The binder covers a largely helical surface on the SANT/Myb domain from Hexamita inflata, where leucine, valine and aromatic side chains lie among polar and charged groups.

The target sequence is: MAVQLRFATRADDTAVFTNDRELCSQVNEHLATHGQKFFWTSLQALMPSKTVKQLREYYQNSFLRVLYDSQIDVQDKELLREMIESQREASPTDIANQFLEVCQNKNYFRRNIVMYVINMKRK

The starting design, a three-helix minibinder of 69 residues, is: MSEAERILRAAYSVLVSSGGSPEAIRDFERYIDELSSEDVSEREAVRAAMDFAFYALAVVFRALRERSQ

Here is the predicted structure of the unmutated complex.
């Protein structure tokens, strides 16, 4: 807990992080704008117990979560329910992708939507 | 040595050898000390260490790119 604020006070020539959100945003912006082809293998060398696939999956499914809203609006839950019922044959990922295209003005995390669809289809 | 400490030391080594600013290095050193002294679960410590390694590497790659200009 005390850890998440330590970098907030350093404003020099390096990345300055005030919390986990700013940390994630800096990493995400770096990867999006610079296309570092060695980033994942360099990261894996720091964590030899993990594979590159595990690190990419952690990035996409966990690391980026802080940049998104965790709650789904009631209206959007209704829409998602209707999409699930009308597309019983579609995969949870396909349904989630379509839902996110409809809700582009919302800040939903894809993994959360996929899991919500999976859970709704179980019951 | 815990998995979290191994990850943090590896990230620290890269920062020191590859272009972290003195301020970022001192912040990272304090972070390591505080994480080691806090009463957190191993799972929580590993997640924090992984998050820190991600951004430490991004800082290093940014610094390396800036020097190549």
């Amino acid at each position: 807990m005390a850890v998440q604020l330590r970098f907030a006070t350093r404003a020099d020539d390096t990345a300055v992080f005030t919390n986990d959100r700013e940390l994630c945003s800096q990493v995400n912006e770096h990867l999006a704008t610079h296309g570092q082809k060695f980033f994942w293998t360099s990261l894996q060398a720091l964590m030899p117990s993990k594979t590159v696939k595990q690190l990419r999956e952690y990035y996409q499914n966990s690391f980026l979560r802080v940049l998104y809203d965790s709650q789904i609006d009631v209206q959007d839950k209704e829409l998602l329910r209707e999409m699930i019922e009308s597309q019983r044959e579609a995969s949870p990922t396909d349904i989630a992708n379509q839902f996110l295209e409809v809700c582009q003005n919302k800040n939903y995390f894809r993994r959360n939507i996929v899991m919500y669809v999976i859970n709704m289809k179980r019951k | 040595m815990s998995e979290a400490e191994r990850i943090l030391r590896a990230a620290y080594s890269v920062l020191v050898s590859s272009g972290g600013s003195p301020e970022a290095i001192r912040d990272f050193e304090r972070y390591i000390d505080e994480l080691s002294s806090e009463d957190v679960s191993e799972r929580e410590a590993v997640r924090a260490a992984m998050d820190f390694a991600f951004y430490a590497l991004a800082v290093v790659f940014r610094a390396l790119r800036e020097r190549s200009q």

Everything said here about structures and binding comes from computation, and none of it has been measured. Each mutant is made from the best design so far, called the reference, and compared with it. The starting design is the first reference.

The first mutant, Y55K, replaces a tyrosine on binder helix 3 that rests against the target's Leu23. Predicted binding is weaker, and no reliable model of the complex emerges. In these surroundings, lysine may give up the ring's hydrophobic contact without finding a partner for its charge.

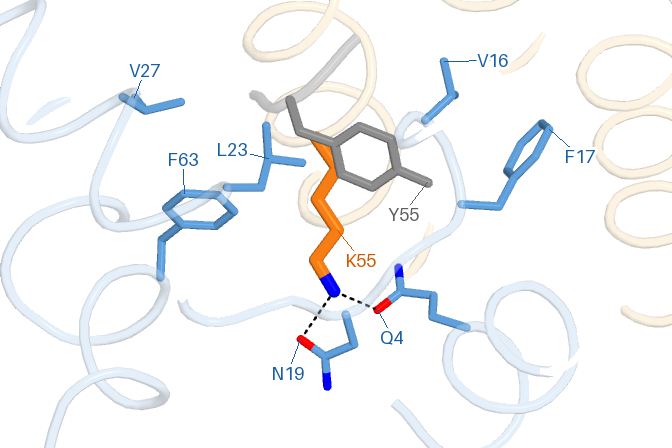
Y55K near the target's Phe17, Leu23 and Phe63, with the old side chain in gray, the new one in orange and target residues in blue. Dashes in these pictures mark polar contacts in a single prediction; the discussion ignores those that don't recur across predictions.

E3D/D27T/R65A alters all three helices. Binder Glu3 hydrogen-bonds to target Ser49 and forms a salt bridge with Lys50, binder Asp27 grazes target Arg6, and binder Arg65 lies against target His34 and hydrogen-bonds to it. The combination is predicted to impair binding and leaves the binder's placement uncertain. Shorter side chains at 3 and 65 may fall short of their partners, though no single mutation can be blamed.

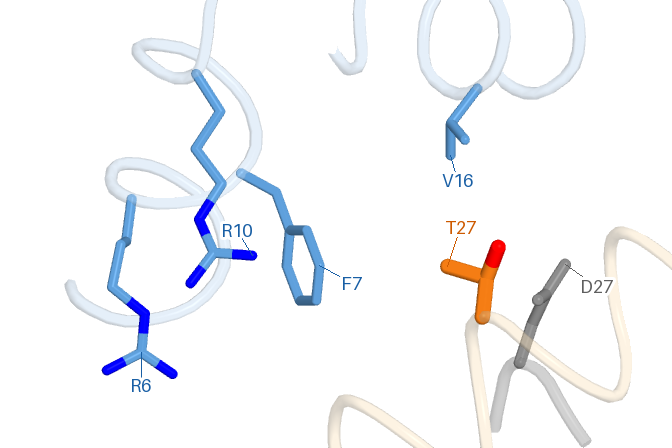
D27T, with target Arg6, Phe7, Arg10 and Val16.

In F28V/Y55F/R62F, the binder's Phe28 has no lasting contact, its Tyr55 meets target Leu23, and its Arg62 only brushes target Gln26. The modelled interaction gets weaker. With no dependable structure, the cause stays open: the missing hydroxyl, the lost charge or altered packing inside the binder could each contribute.

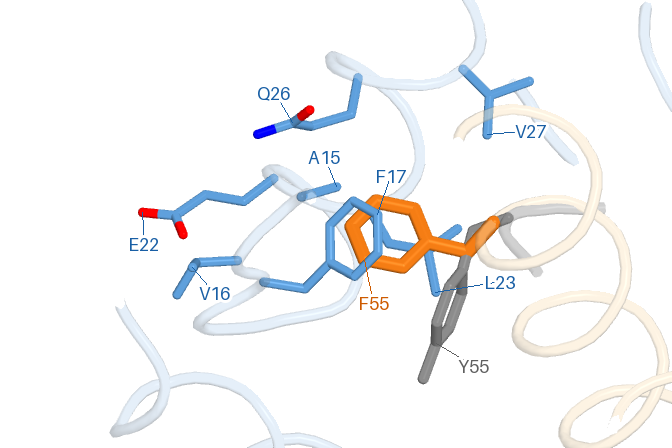
Y55F laid onto the reference pose, near target Phe17, Leu23 and Gln26.

E66D shortens a glutamate near the end of binder helix 3 that has no regular partner on the target. The mutation is predicted to be harmless but brings no gain, so it is not kept. Although the binder moves, its Asp66 also stays free of the target and preserves the charge.

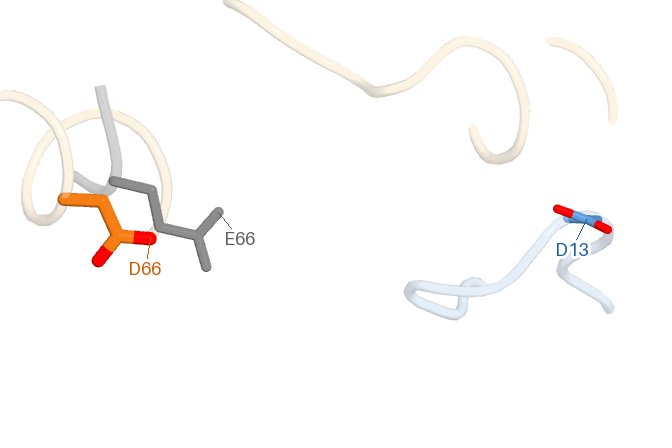
E66D, with the target's Asp13.

A10P puts proline into binder helix 1, where alanine touches target Leu46. This is predicted to be harmful, and the binder cannot be placed with confidence. Proline lacks the backbone amide hydrogen that helical hydrogen bonding needs, so a distorted helix is a plausible cause.

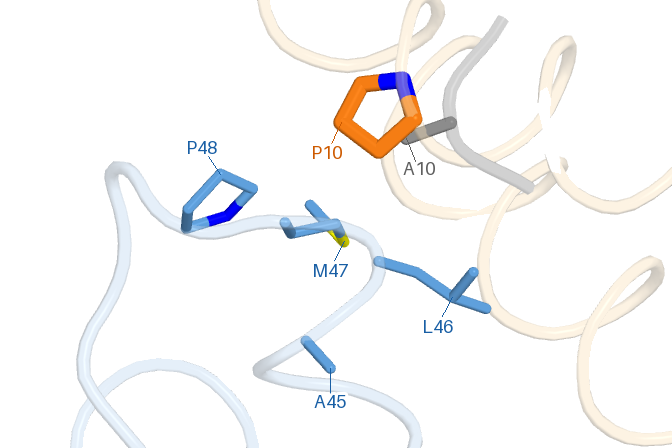
A10P beside target Ala45, Leu46, Met47 and Pro48.

One turn earlier, I7K replaces an isoleucine lying against target Met47. Predicted binding weakens, with no well-defined complex. The nonpolar methionine probably suits a branched hydrocarbon neighbor better than one ending in a charge.

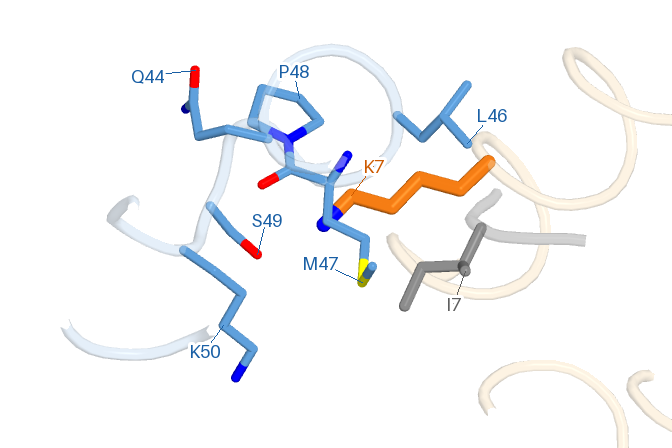
I7K superimposed on the reference pose, near target Leu46, Met47 and Lys50.

L57F changes a helix 3 leucine nestled among the target's Phe39, Ser42 and Leu43. The mutation is predicted to diminish binding, and the bound arrangement becomes unclear. Both side chains are hydrophobic, which points to shape: a rigid ring may not fit where leucine does.

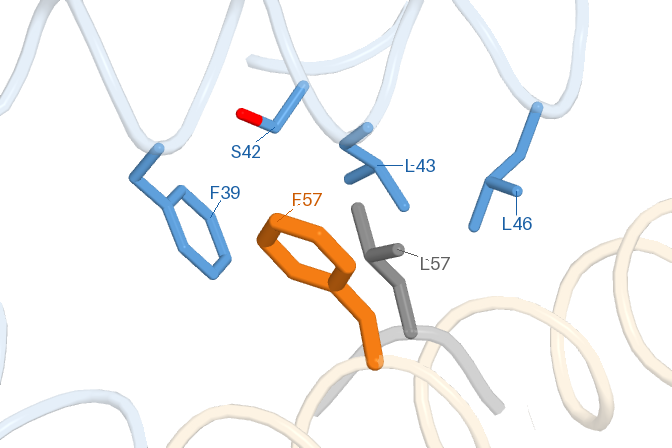
L57F among target Phe39, Ser42, Leu43 and Leu46.

F54I acts on the middle of helix 3, where the binder's phenylalanine contacts target Trp40, Leu43, Tyr58, Tyr59 and Phe63. The modelled interaction gets much stronger, and this mutant becomes the reference. Ile54 retains target Leu43, Tyr58 and Phe63, while the binder resettles and its Tyr55 reaches Phe63 too. A smaller side chain that is still hydrophobic probably lets the helix seat better, even though it touches fewer residues itself.

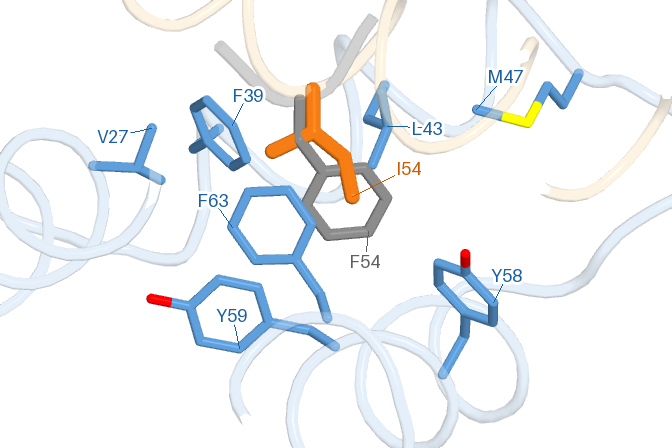
F54I, with target Leu43, Tyr58, Tyr59 and Phe63.

E29Q removes the charge from a helix 2 glutamate that makes no sustained contact with the target. Predicted binding is about the same, and the reference stands. Binder Gln29 is equally uninvolved, which likely explains the indifference.

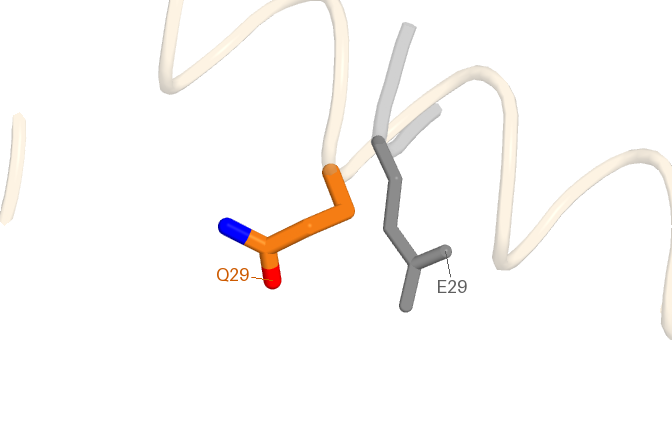
E29Q, with no target residue close enough to draw.

Next comes E3D/I54D/R65N. Binder Glu3 pairs with target Ser49 and Lys50, binder Ile54 sits against target Leu43, Tyr58 and Phe63, and binder Arg65 engages target His34. Together the mutations are predicted to be very harmful, and no trustworthy pose is found. Burying aspartate among hydrophobic residues is the leading suspect, because stripping water from a charge is costly, but the other two mutations may share the responsibility.

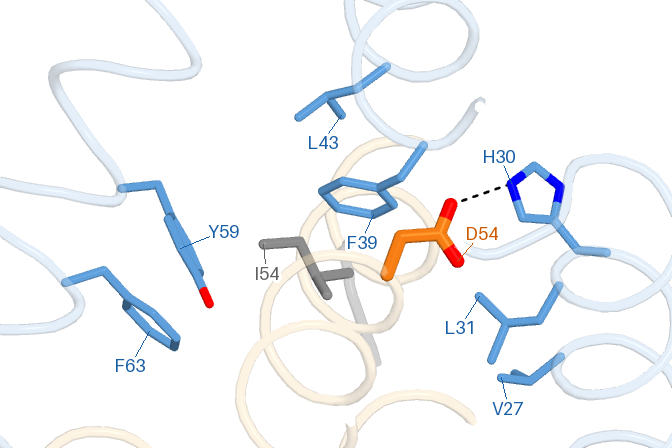
I54D amid target Phe39, Leu43, Tyr59 and Phe63.

D27Y/R47K/Y55K spans helices 2 and 3. In the reference, binder Asp27 touches target Arg6, binder Arg47 meets target Tyr58 through packing and a backbone hydrogen bond, and binder Tyr55 contacts target Leu5, Phe7, Leu23 and Phe63. Predicted binding is stronger, and all three mutations are carried forward.

The new Tyr27 lies against target Phe17 and Leu23 and hydrogen-bonds to Asp20. Binder Lys47 keeps the backbone bond, and Lys55 forms a salt bridge with target Asp20 while still touching Leu23 and Phe63. The binder also repositions, bringing its Ala24 onto target Phe17, its Asp51 against target Tyr58 and its Glu23 near target Asp13. Y55K alone is predicted to be harmful in the starting design, so its effect may depend on a pose that offers lysine an acidic partner. Credit nevertheless belongs to the set, since no member is tested alone on this reference.

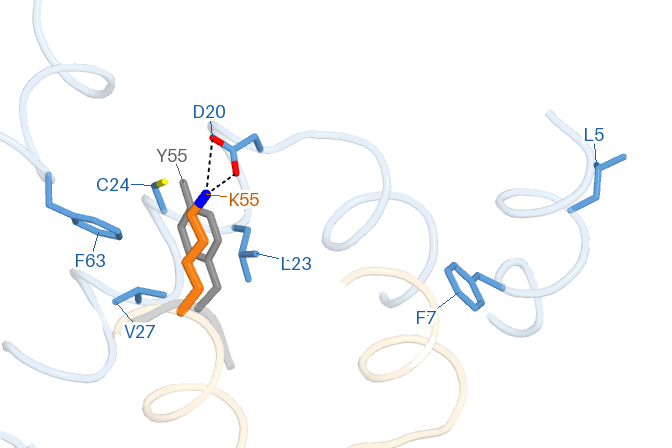
Y55K, with target Asp20, Leu23, Val27 and Phe63.

E23Q neutralizes binder Glu23, whose negative charge sits close to that of target Asp13. The modelled interaction is essentially unchanged, and glutamate stays. In an adjusted pose, Gln23 only skims target Asp13 and Phe17. The apparent repulsion may cost little, perhaps because water screens it.

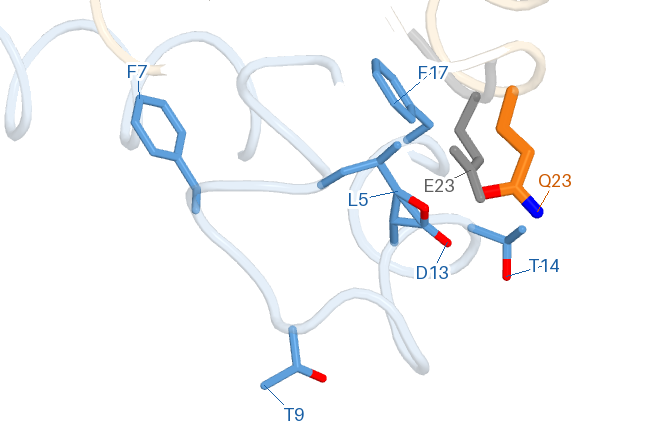
E23Q near target Asp13, Thr14 and Phe17.

R26L/Y27W/D51T replaces binder Arg26, which has no stable contact; Tyr27, which engages target Phe17, Asp20 and Leu23; and Asp51, which hydrogen-bonds to target Tyr58 and touches both it and Phe63. The set is predicted to impair binding. Trp27 meets target Phe17 and Thr18 but loses Asp20 and Leu23, while Thr51 keeps the hydrogen bond. Binder Ile54 exchanges target Tyr59 and Phe63 for Leu23. These losses may outweigh new packing by binder Lys47 and Phe52, though the mutations' effects cannot be separated.

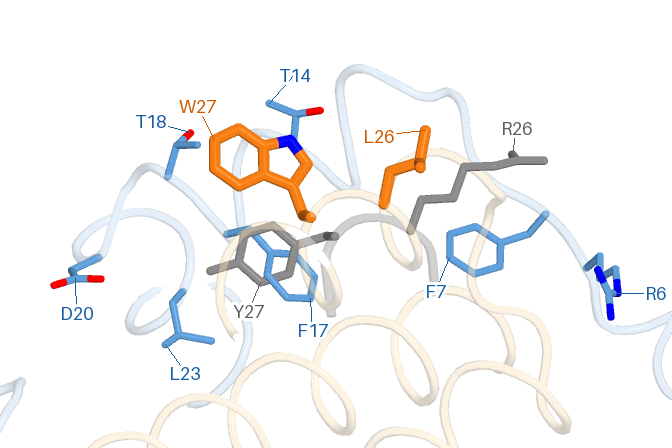
Y27W and R26L, with target Phe17, Thr18, Asp20 and Leu23.

A53I enlarges a helix 3 alanine that lies just within reach of target Leu43, Leu46 and Met47. Predicted binding is far weaker, and the complex has no convincing arrangement. A light contact need not mean spare room, and isoleucine probably crowds this part of the interface.

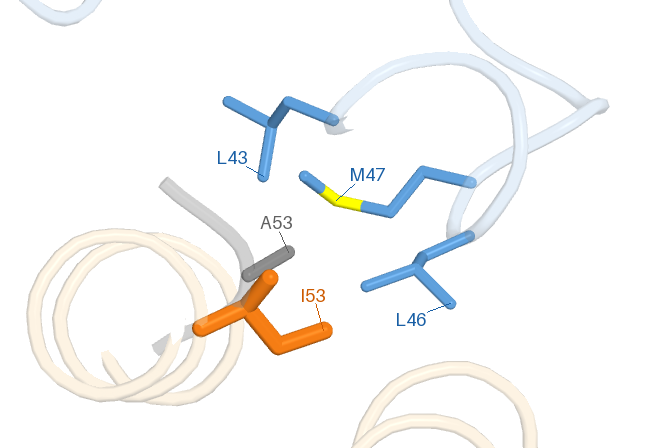
A53I facing target Leu43, Leu46 and Met47.

Y27M exchanges the binder tyrosine that rests on target Phe17 and Leu23 and bonds to Asp20. The modelled interaction gets weaker. The binder shifts, and Met27 finds no consistent contact. Along with the tryptophan mutant, this suggests that the site favors tyrosine's pairing of a flat ring with a well-placed hydroxyl.

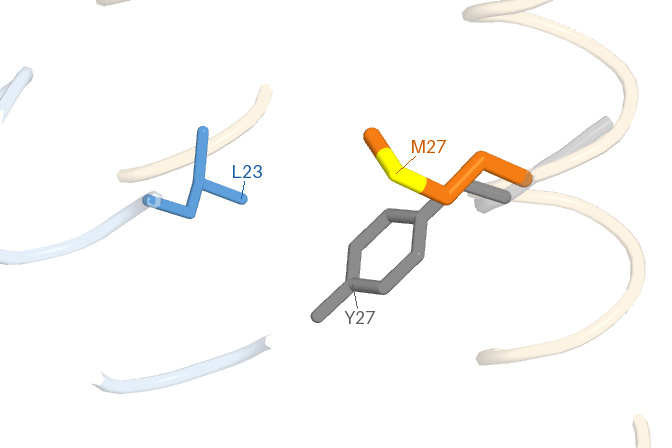
Y27M near target Leu23, with the reference binder laid onto the new pose.

F61S removes a helix 3 ring that contacts target His30, Phe38, Phe39 and Ser42. It is predicted to be harmless, though no better, so the reference keeps phenylalanine. As the pose adjusts, Ser61 touches target His30 and hydrogen-bonds to it, which may offset the lost packing.

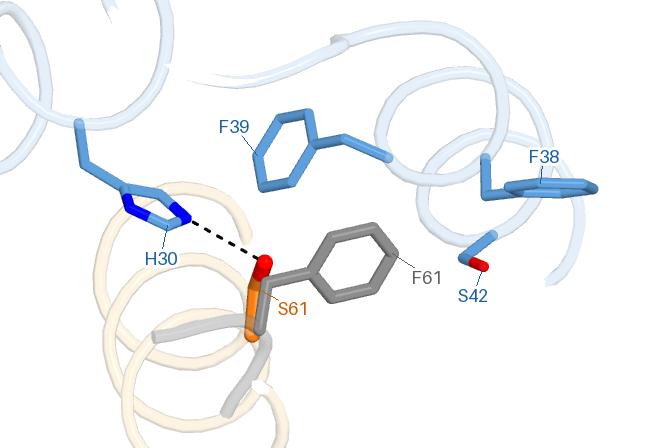
F61S, with target His30, Phe38, Phe39 and Ser42.

A58Y places a large ring on helix 3, where the binder's alanine touches target Val27. The mutation is predicted to boost binding and joins the reference. The binder's new Tyr58 spreads across target Leu23, Gln26, Val27 and His30 and hydrogen-bonds to Gln26. With the accompanying movement, binder Lys47 comes to rest against the target's own Tyr58. Alanine apparently leaves usable surface uncovered here, and tyrosine suits its mix of polar and nonpolar groups.

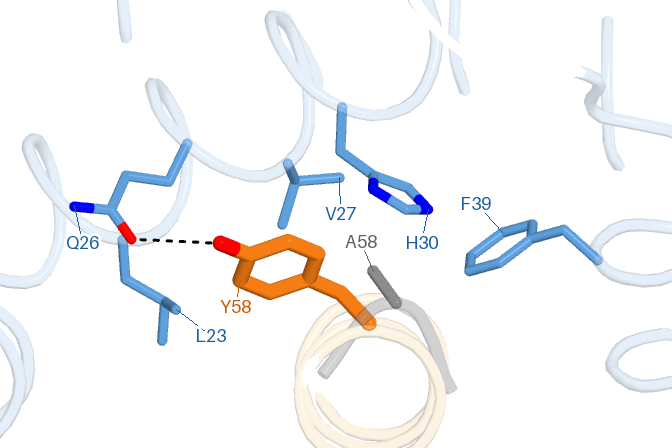
A58Y beside target Leu23, Gln26, Val27 and His30.

A11I enlarges a helix 1 alanine in marginal contact with target Leu46. This is predicted to diminish binding greatly. Ile11 does press against Leu46, but the binder moves: its Tyr27 loses target Asp20 and Leu23, and its Arg62 trades a salt bridge with target Asp13 for a hydrogen bond to Gln26. The added bulk seems to lever the binder away from more valuable contacts elsewhere.

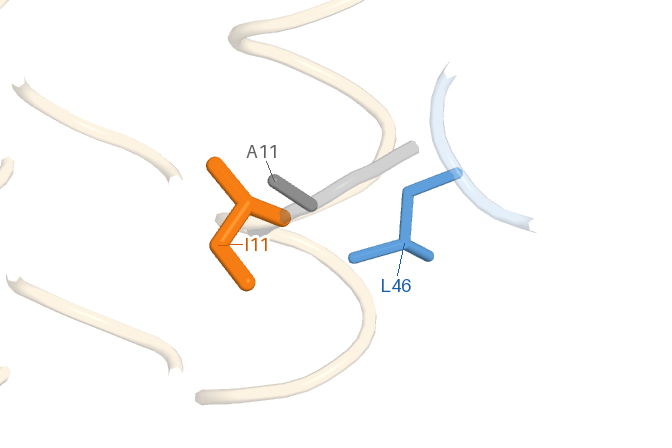
A11I next to target Leu46.

The best design is therefore D27Y/R47K/F54I/Y55K/A58Y, with a confidently modelled interface and much stronger predicted binding than the starting design.

Its sequence is: MSEAERILRAAYSVLVSSGGSPEAIRYFERYIDELSSEDVSEREAVKAAMDFAIKALYVVFRALRERSQ

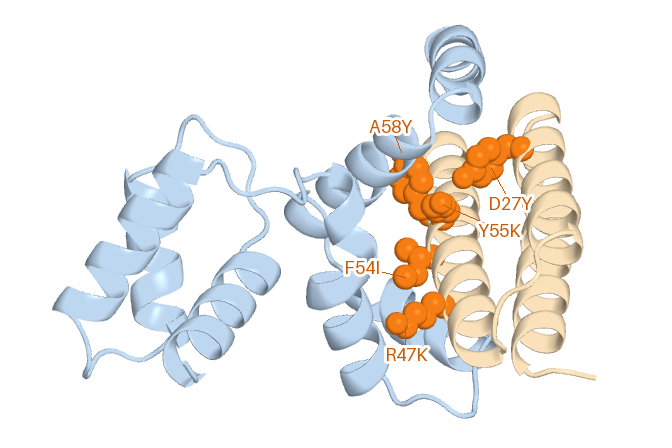
The whole final complex, with the target in pale blue, the binder in pale orange and the side chains that differ from the start as orange spheres.

Against this target, the predictions favor an interface carried by binder helix 3. Position 54 calls for a compact hydrophobic side chain, isoleucine, against target Leu43, Tyr58, Tyr59 and Phe63, flanked by binder Met50 and Leu57. Binder position 58 favors tyrosine, reaching target Gln26 and His30. On helix 2, tyrosine at 27 covers target Phe17 and Leu23 and shares Asp20 with binder Lys55, a residue supported only in combination. Binder Ile7 supplies a nonpolar partner for target Met47, while binder Glu3, Asp51, Arg62 and Arg65 add polar links whose individual worth is untested.

The substitutions tried at binder positions 23, 29, 61 and 66 make little predicted difference. Elsewhere, the predictions favor keeping alanine at 11 and 53, and avoiding proline at 10, lysine at 7, phenylalanine at 57, methionine at 27 and probably a buried charge at 54.